Researcher: Which surface of the target does this nanobody cover? The target is shikimate kinase from Bacteroidota.

Target sequence: MRIFIIGFMASGKTTIGKKLATKLNLPFIDLDKVIEEQQKTTIRLLIYEFGEERFRQIEKEALEIIIKQNENAVISAGGGTPCFFDNMEKMNASGITIYLEVDIPILVSRLANSKTDRPLIWGKSKSDLTAYAQSLLEKRNPFYNLAKHKISGKNLSADDIISLVGLKPKM

Starting nanobody: QVQLVESGGGLVQPRGSLRLSCAASGFTFSYYLMSWYRQAPGKEREMVSTISGGGSLTNYSDSVKGRFTISRDNAKNTVYLHMNSLKPEDTAVYYCNAGASPNSPWGQGTQVTVSS

Folding the sequences together gives this model.
């Protein structure tokens, strides 16, 4: 059983995905971390050195390998992963896909306070972050909505996912 | 530089048909999901349809399901919107967009006007 957690940056995919994996006794895989480990560099430096299209090719290949090698896992995908190639189709064909939908003010607050290196938002003010998030989410939302399931709210949890999809072993 | 050029708009009678094209350049077209959006006067821009990079996964807004068909030709770097059974409420400027890259601009759009 593969479970893919998707959503905008700062939607809580990694935190919720880790908790979900623990509750289900499954491995947790962070696609971005797998890429960074395999490439021995950060995604920011990959994009800076080789461009976004080269990174998206690497991301596509890493996703395909993760699917092939892991029959049972919770997988957190990058915020852009669903928006390129046939990645969304491949995730839907191979597992359960869950879109974590979080309101823009919450996303912006998390991004403004985050210490995570996020190359697409580096150096932006809070008002610039709001405009950036509005514009980018407008473009990405159609692809996120291709997920099999959507959960919305301020305080999303692994238990909300378990209830939505009827997963075991909650009990 | 990324460019998206919409065309094929015009004035059409109710229940008529129209085909929109979006020519893309400045990026590797097959890497990107493509979307059509529309914006009527005084309304927010809304998603109309999406298509995956290989063309096998499509989605439509409820207002256009069964009437509109999205397709793409990766050899021509072009995405299409085939619109049938057009209604006055389909009157809008139609835009395409190339994936969710922050560097993907909005084009000028193409005006579709369905007479009442």
């Amino acid at each position: 059983m593969r479970i893919f957690i998707i959503g905008f940056m700062a939607s809580g995919k990694t935190t919720i995905g880790k908790k979900l994996a623990t509750k289900l006794n499954l491995p947790f895989i962070d696609l971005d971390k797998v890429i960074e480990e395999q490439q021995k560099t950060t995604i920011r430096l990959l994009i800076y050195e080789f461009g976004e299209e080269r990174f998206r090719q690497i991301e596509k290949e890493a996703l395909e390998i993760i699917i092939k090698q892991n029959e049972n896992a919770v997988i957190s995908a990058g915020g852009g992963t669903p928006c390129f190639f046939d990645n969304m189709e491949k995730m839907n064909a191979s597992g359960i896909t869950i879109y974590l939908e979080v309101d823009i003010p919450i996303l912006v607050s998390r991004l403004a306070n985050s210490k995570t290196d996020r190359p697409l938002i580096w150096g932006k003010s809070k008002s610039d972050l709001t405009a950036y998030a509005q514009s980018l989410l407008e473009k990405r939302n159609p692809f996120y909505n291709l997920a099999k399931h959507k959960i919305s709210g301020k305080n999303l949890s692994a238990d909300d996912i378990i209830s939505l999809v009827g997963l075991k072993p909650k009990m | 530089q990324v460019q998206l050029v919409e065309s094929g708009g015009g004035l059409v009678q109710p229940r008529g048909s129209l085909r929109l094209s979006c020519a893309a350049s400045g990026f590797t077209f097959s890497y990107y999901l493509m979307s059509w959006y529309r914006q009527a006067p005084g309304k927010e821009r809304e998603m109309v349809s999406t298509i995956s990079g290989g063309g096998s996964l499509t989605n439509y807004s409820d207002s256009v399901k069964g009437r509109f068909t999205i397709s793409r030709d990766n050899a021509k770097n072009t995405v299409y919107l085939h619109m049938n059974s057009l209604k006055p409420e389909d009157t809008a400027v139609y835009y395409c967009n190339a994936g969710a890259s922050p560097n993907s601009p909005w084009g000028q759009g193409t005006q579709v006007t369905v007479s009442s």

Modeller: It covers a mostly helical patch. The target's Cys83, Phe84, Phe85, Pro142 and Phe143 offer nonpolar surface, among charged residues such as Glu53, Asp86, Glu138 and Arg140. All structures and changes in binding here are computed, with no measurement to confirm them. Numbering is sequential along each chain, not by antibody convention. Each candidate is compared with the template, the best design so far.

Researcher: Would L33A, in CDR1, be preferred over the starting design?

Modeller: Yes, it is predicted to bind far better, and it becomes the template. Leu33 rests against the target's Cys83, Phe84 and Phe143. Alanine keeps the Phe143 contact and gains a backbone-to-backbone hydrogen bond with Cys83. The smaller side chain probably lets the loop settle closer.

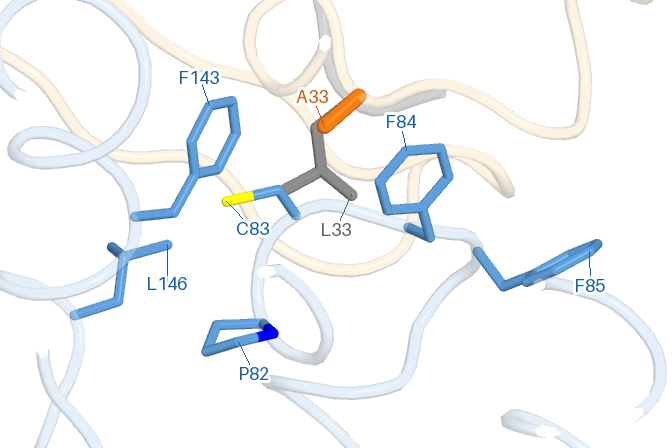
L33A beside target Cys83, Phe84 and Phe143, with the old side chain gray, the new one orange and target residues blue. Here and below, any dashes link polar atoms that lie close in one sampled model; the text follows the consensus of the predictions, so the two can differ.

Researcher: Would G53D, in CDR2, be a gain or a loss for binding?

Modeller: A large predicted loss. Gly53 pairs its backbone with that of target Phe85. Aspartate bonds to the backbone of target Asp86 instead, bringing two negative charges close together, and the binder's Ala33 loses its bond to target Cys83. Both repulsion and added bulk may contribute.

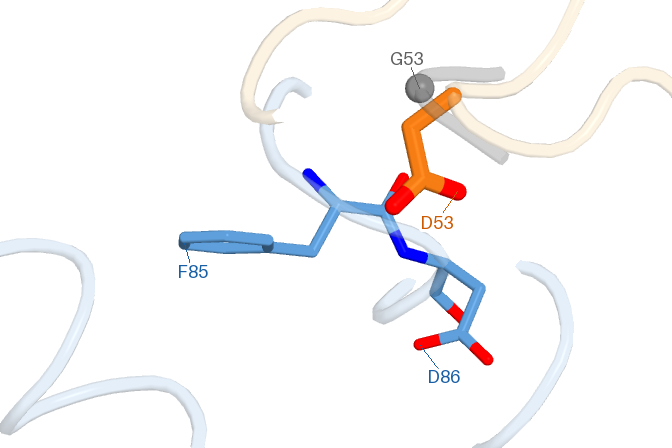
G53D beside target Phe85 and Asp86.

Researcher: Does the neighbouring mutation G54P lose affinity?

Modeller: No, predicted affinity is preserved, and the template stays. Gly54's backbone hydrogen bond to target Asp86 gives way to proline packing against target Phe85 and Asp86. The binder's Ser52 also loses its bond to Asp86. The new packing may offset the lost polar contacts.

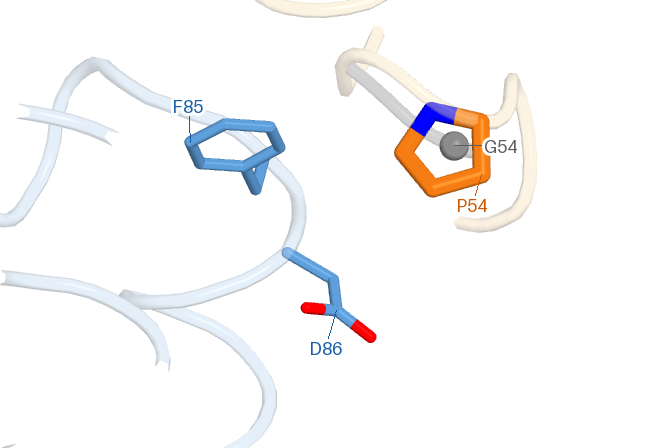
G54P beside target Phe85 and Asp86.

Researcher: With Y32N in CDR1, would you call the result a stronger or weaker binder?

Modeller: Much weaker, by prediction. Tyr32 hydrogen-bonds to target Glu53 and lies against both it and Phe84. Asparagine only grazes target Cys83, Phe84 and Phe85. Although polar, it seems too short to replace the hydroxyl, and it has no ring to pack with.

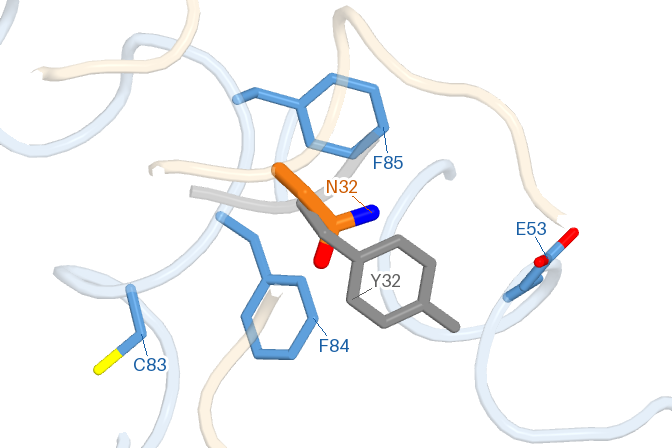
Y32N with target Glu53, Cys83, Phe84 and Phe85.

Researcher: Would Y31A be preferred over the template?

Modeller: No, the template is predicted to bind better. In CDR1, Tyr31 contacts the target's Glu53, Gln57 and Phe85 and hydrogen-bonds to Gln57. Alanine retains only the packing and backbone pairing with Phe85. The binder's Tyr32 also loses its bond to target Glu53, so the ring may help position its neighbour.

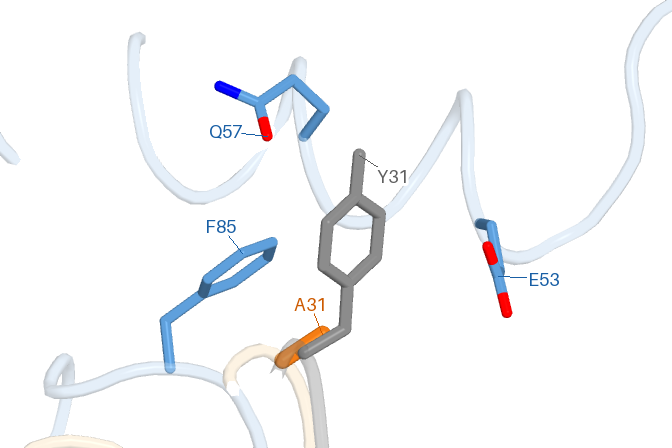
Y31A with target Glu53, Gln57 and Phe85.

Researcher: Would Y31H be a gain or a loss?

Modeller: A predicted loss. Like alanine, histidine holds on to target Phe85 but gives up tyrosine's contacts with Glu53 and Gln57. A smaller aromatic ring apparently cannot substitute for tyrosine's reach and hydroxyl.

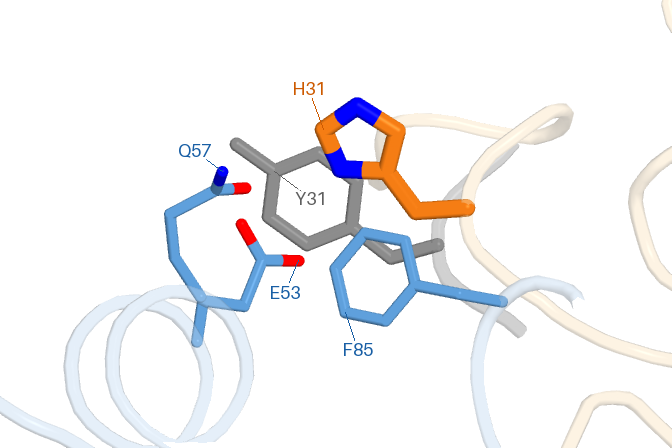
Y31H with target Glu53, Gln57 and Phe85.

Researcher: Does the G53W candidate lose affinity?

Modeller: Yes, predicted affinity falls sharply. Glycine pairs with the backbone of target Phe85, whereas the tryptophan candidate cannot be placed reliably, so its contacts are unknown. Since charged and aromatic replacements both fare badly, this CDR2 position probably needs glycine's small size or backbone freedom.

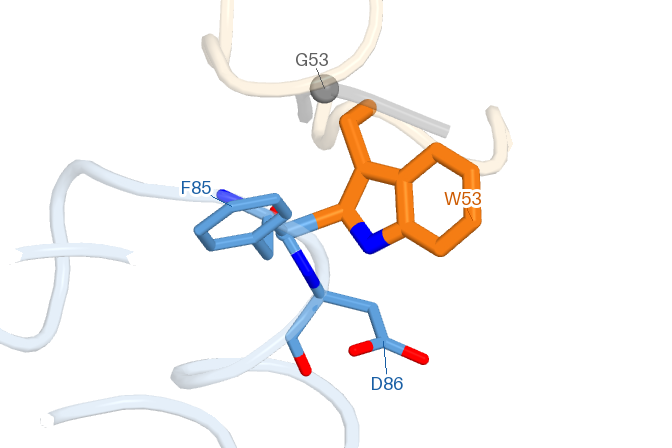
G53W beside target Phe85 and Asp86.

Researcher: Would F27P, in CDR1, make a stronger or weaker binder?

Modeller: Weaker, as modelled. Either residue only brushes target Glu53, but nearby contacts change. The binder's Thr28 loses its backbone bond to Glu53, and its Tyr31 loses hold of target Gln57. Proline restricts the backbone and may reshape CDR1, at a cost that new CDR2 contacts with target Glu89 do not appear to repay.

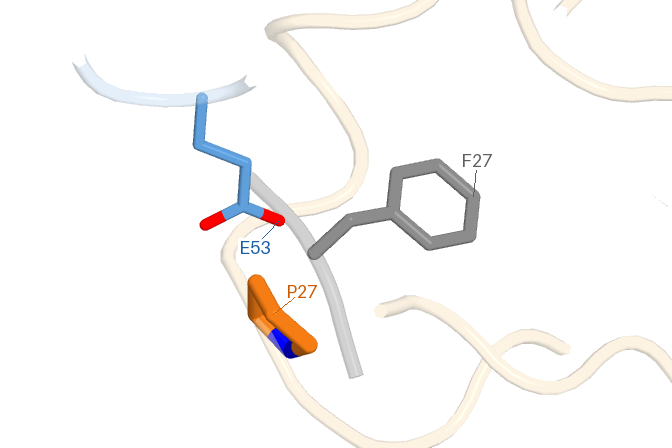
F27P near target Glu53, with the old binder laid onto the new pose.

Researcher: Would A100M, in CDR3, be preferred for engaging the target?

Modeller: Yes, it is predicted to bind better, and it joins L33A in the template. Ala100 sits against target Cys83 and Phe84, with a backbone bond to Arg140. Methionine only skims target Phe84, Leu136 and Arg140, so its own contacts do not explain the gain. The benefit may be indirect: the binder's Gly99 now bonds to Arg140, and its framework Tyr37 gains packing against target Pro142.

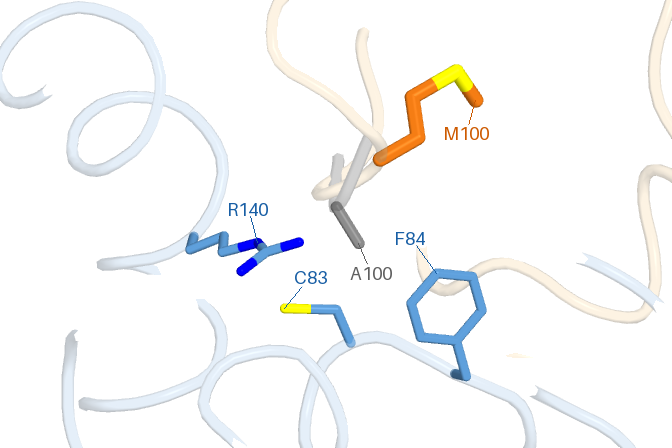
A100M with target Cys83, Phe84 and Arg140.

Researcher: Would Y32K be a gain or a loss?

Modeller: A large predicted loss. Lysine could in principle pair with target Glu53, but no dependable bound arrangement emerges. Together with the asparagine result, this suggests that tyrosine's combination of packing against target Phe84 and bonding to Glu53 is hard to replace with polarity or charge.

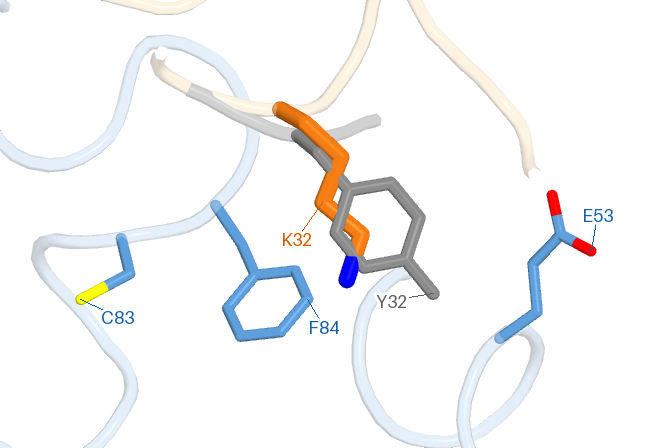
Y32K with target Glu53, Cys83 and Phe84.

Researcher: Does S101I, in CDR3, lose affinity?

Modeller: Yes, a great deal in the prediction. Ser101 lightly touches target Glu52, while isoleucine finds no stable contact and the nanobody shifts. CDR2 gains contacts with target Asp86 and Glu89, but the binder's Ala33 lets go of target Cys83, and its Tyr37 loses a bond to target Glu138. A bulky, branched side chain here may disturb how the whole nanobody sits.

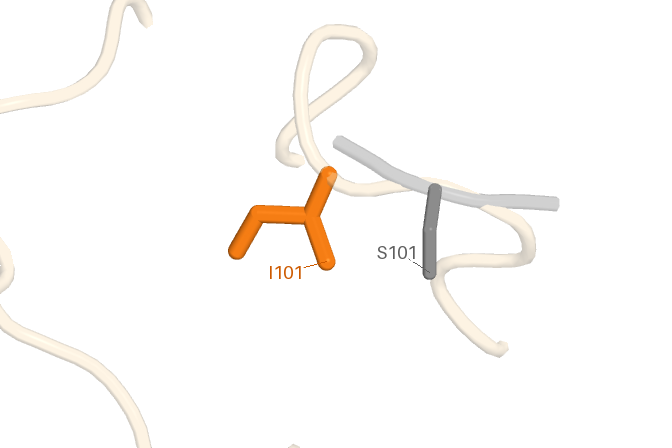
S101I, with the old binder laid onto the new pose.

Researcher: With G99N, is the binder stronger or weaker?

Modeller: It is expected to be far weaker. Gly99 in CDR3 makes a backbone hydrogen bond to target Arg140. With asparagine, the complex is too uncertain to read contacts from. A side chain may crowd this spot or disfavor the loop's shape.

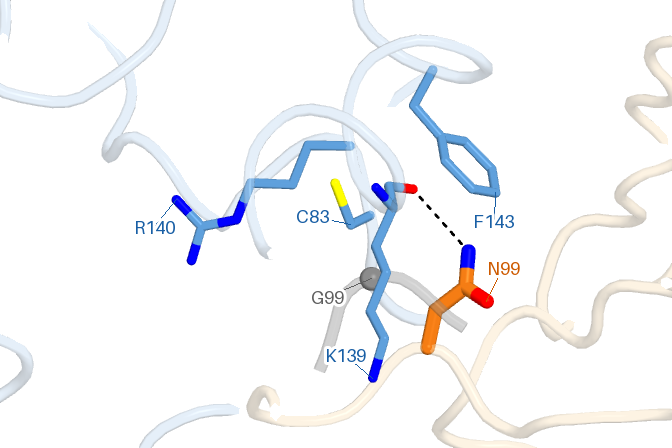
G99N with target Cys83, Lys139, Arg140 and Phe143.

Researcher: Would P102I, also in CDR3, be preferred over the template?

Modeller: Yes, its computed binding is better, and it is carried forward with L33A and A100M. Pro102 leans on target Tyr132, while isoleucine makes only a glancing contact with target Glu52. However, the binder's Ser101 gains a hydrogen bond to target Arg56 and a backbone bond to Tyr132. Removing proline's constraint plausibly lets the loop present that serine better.

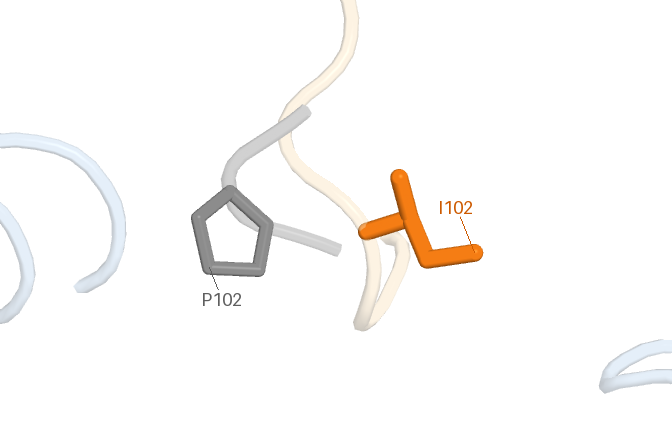
P102I, with the old binder laid onto the new pose.

Researcher: Would N103G be a gain or a loss?

Modeller: Neither, by prediction, so the template keeps Asn103. This CDR3 residue only skirts target Tyr132, Ser135, Leu136 and Lys139, and glycine retains a faint contact with Lys139. The side chain seems to contribute little.

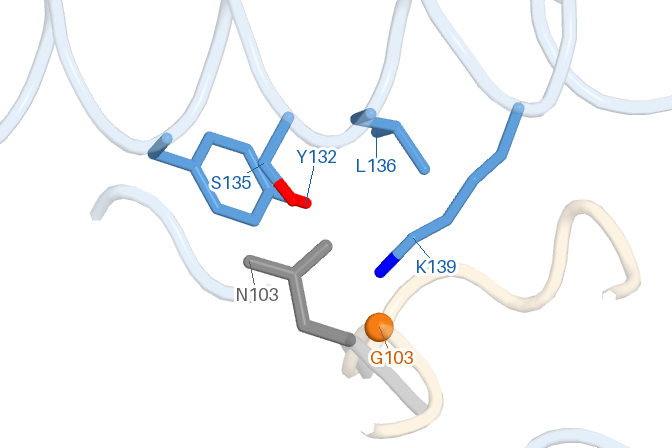
N103G with target Tyr132, Ser135, Leu136 and Lys139.

Researcher: Does the G99W candidate lose affinity?

Modeller: Yes, the predicted loss is large. The template's Gly99 bonds to target Arg140, but tryptophan yields no trustworthy placement. Because the much smaller asparagine behaves similarly, the likely difficulty is giving up glycine at all.

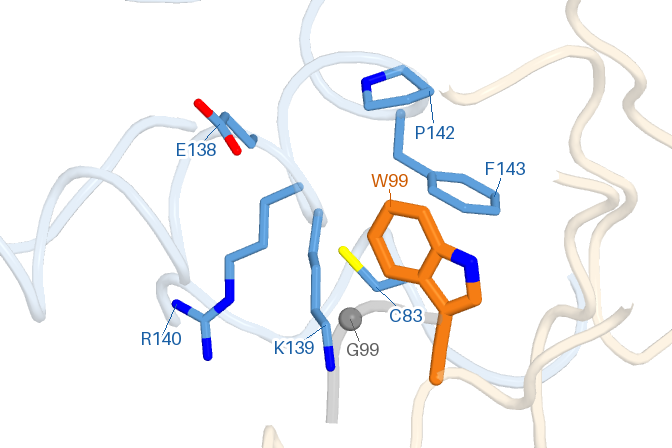
G99W with target Cys83, Lys139, Arg140 and Phe143.

Researcher: Would A33M give a stronger or weaker binder?

Modeller: Far weaker, as modelled. Methionine keeps alanine's backbone bond to target Cys83 and its packing against Cys83 and Phe143, so those contacts do not explain the drop. Elsewhere, the binder's Tyr37 loses contacts with target Lys139 and Pro142, and its Thr50 trades target Leu146 for Pro142. Like leucine, methionine may be too large for the surrounding interface to seat well.

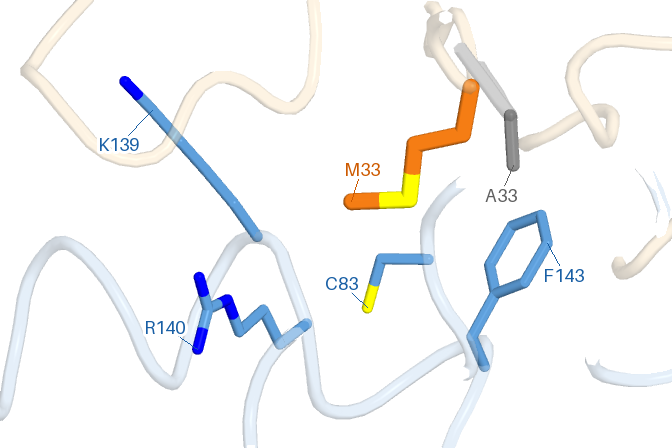
A33M with target Cys83, Lys139, Arg140 and Phe143.

Researcher: Would S35V, at the end of CDR1, be preferred over the template?

Modeller: No, neither is predicted to bind better, and Ser35 stays. Valine turns serine's marginal contact with target Pro142 and Phe143 into real packing. Meanwhile, the binder's Tyr37 loses its bond to the backbone of target Lys139, and its Thr50 leaves target Leu146. These changes may cancel out.

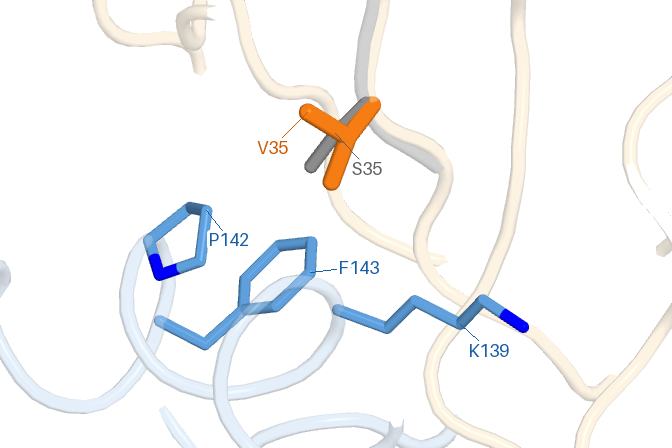
S35V with target Lys139, Pro142 and Phe143.

Researcher: Would I102H be a gain or a loss?

Modeller: Neither one in the prediction, so Ile102 remains. Both side chains scarcely reach target Glu52. That such different residues perform alike fits the idea that this CDR3 position benefits mainly from the absence of proline.

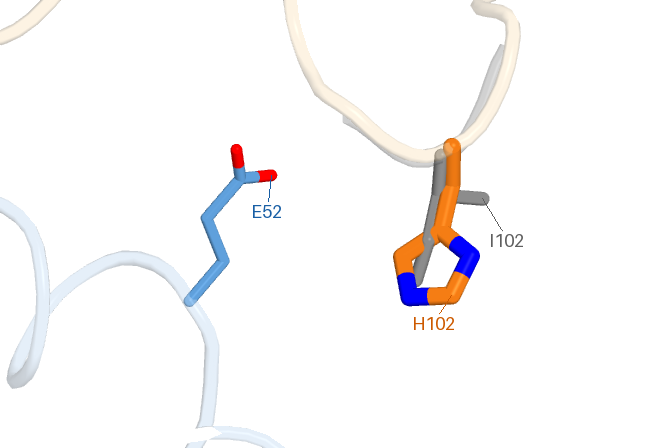
I102H near target Glu52.

Researcher: Which design comes out best overall?

Modeller: The one carrying L33A, A100M and P102I. It is predicted to bind far better than the starting nanobody, and its interface is modelled with confidence.

Final sequence: QVQLVESGGGLVQPRGSLRLSCAASGFTFSYYAMSWYRQAPGKEREMVSTISGGGSLTNYSDSVKGRFTISRDNAKNTVYLHMNSLKPEDTAVYYCNAGMSINSPWGQGTQVTVSS

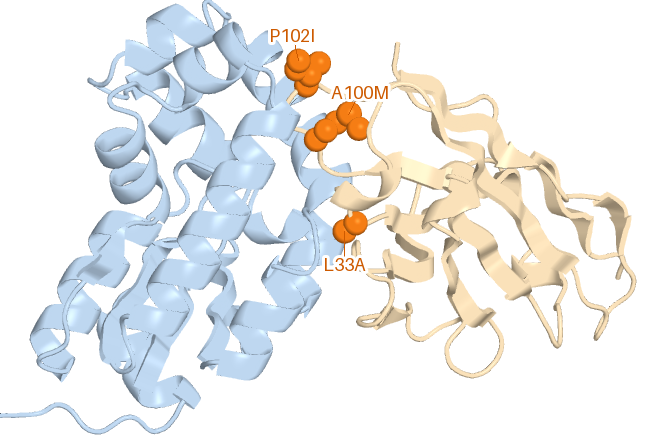
The whole final complex, with the target pale blue, the binder pale orange and the side chains changed by L33A, A100M and P102I as orange spheres.

Researcher: What does this target want from a binder?

Modeller: The predictions favor a close backbone fit around the target's Cys83 to Asp86. The binder's Ala33 pairs with target Cys83, while its Tyr31 and Gly53 pair with target Phe85. Alanine suits binder position 33 far better than leucine or methionine, and glycine is favored at 53. Tyrosines are favored at 31 and 32, where they combine ring packing with hydrogen bonds to target Gln57 and Glu53, respectively.

In CDR3, the predictions favor Gly99, whose backbone meets target Arg140, and the small, polar Ser101, which in the final design bonds to target Glu52, Arg56, Tyr132 and Arg140. Methionine at 100 and isoleucine or histidine at 102 seem to help by arranging their neighbours. The binder's framework residues Tyr37, Arg45, Met47 and Trp106 cover target Glu138, Lys139 and Pro142, though no candidate tests them.

Binder positions 35, 54 and 103 tolerate the mutations tried, without predicted benefit. The predictions argue against adding bulk at 33, 53, 99 or 101, replacing Tyr31 or Tyr32, and putting proline at 27.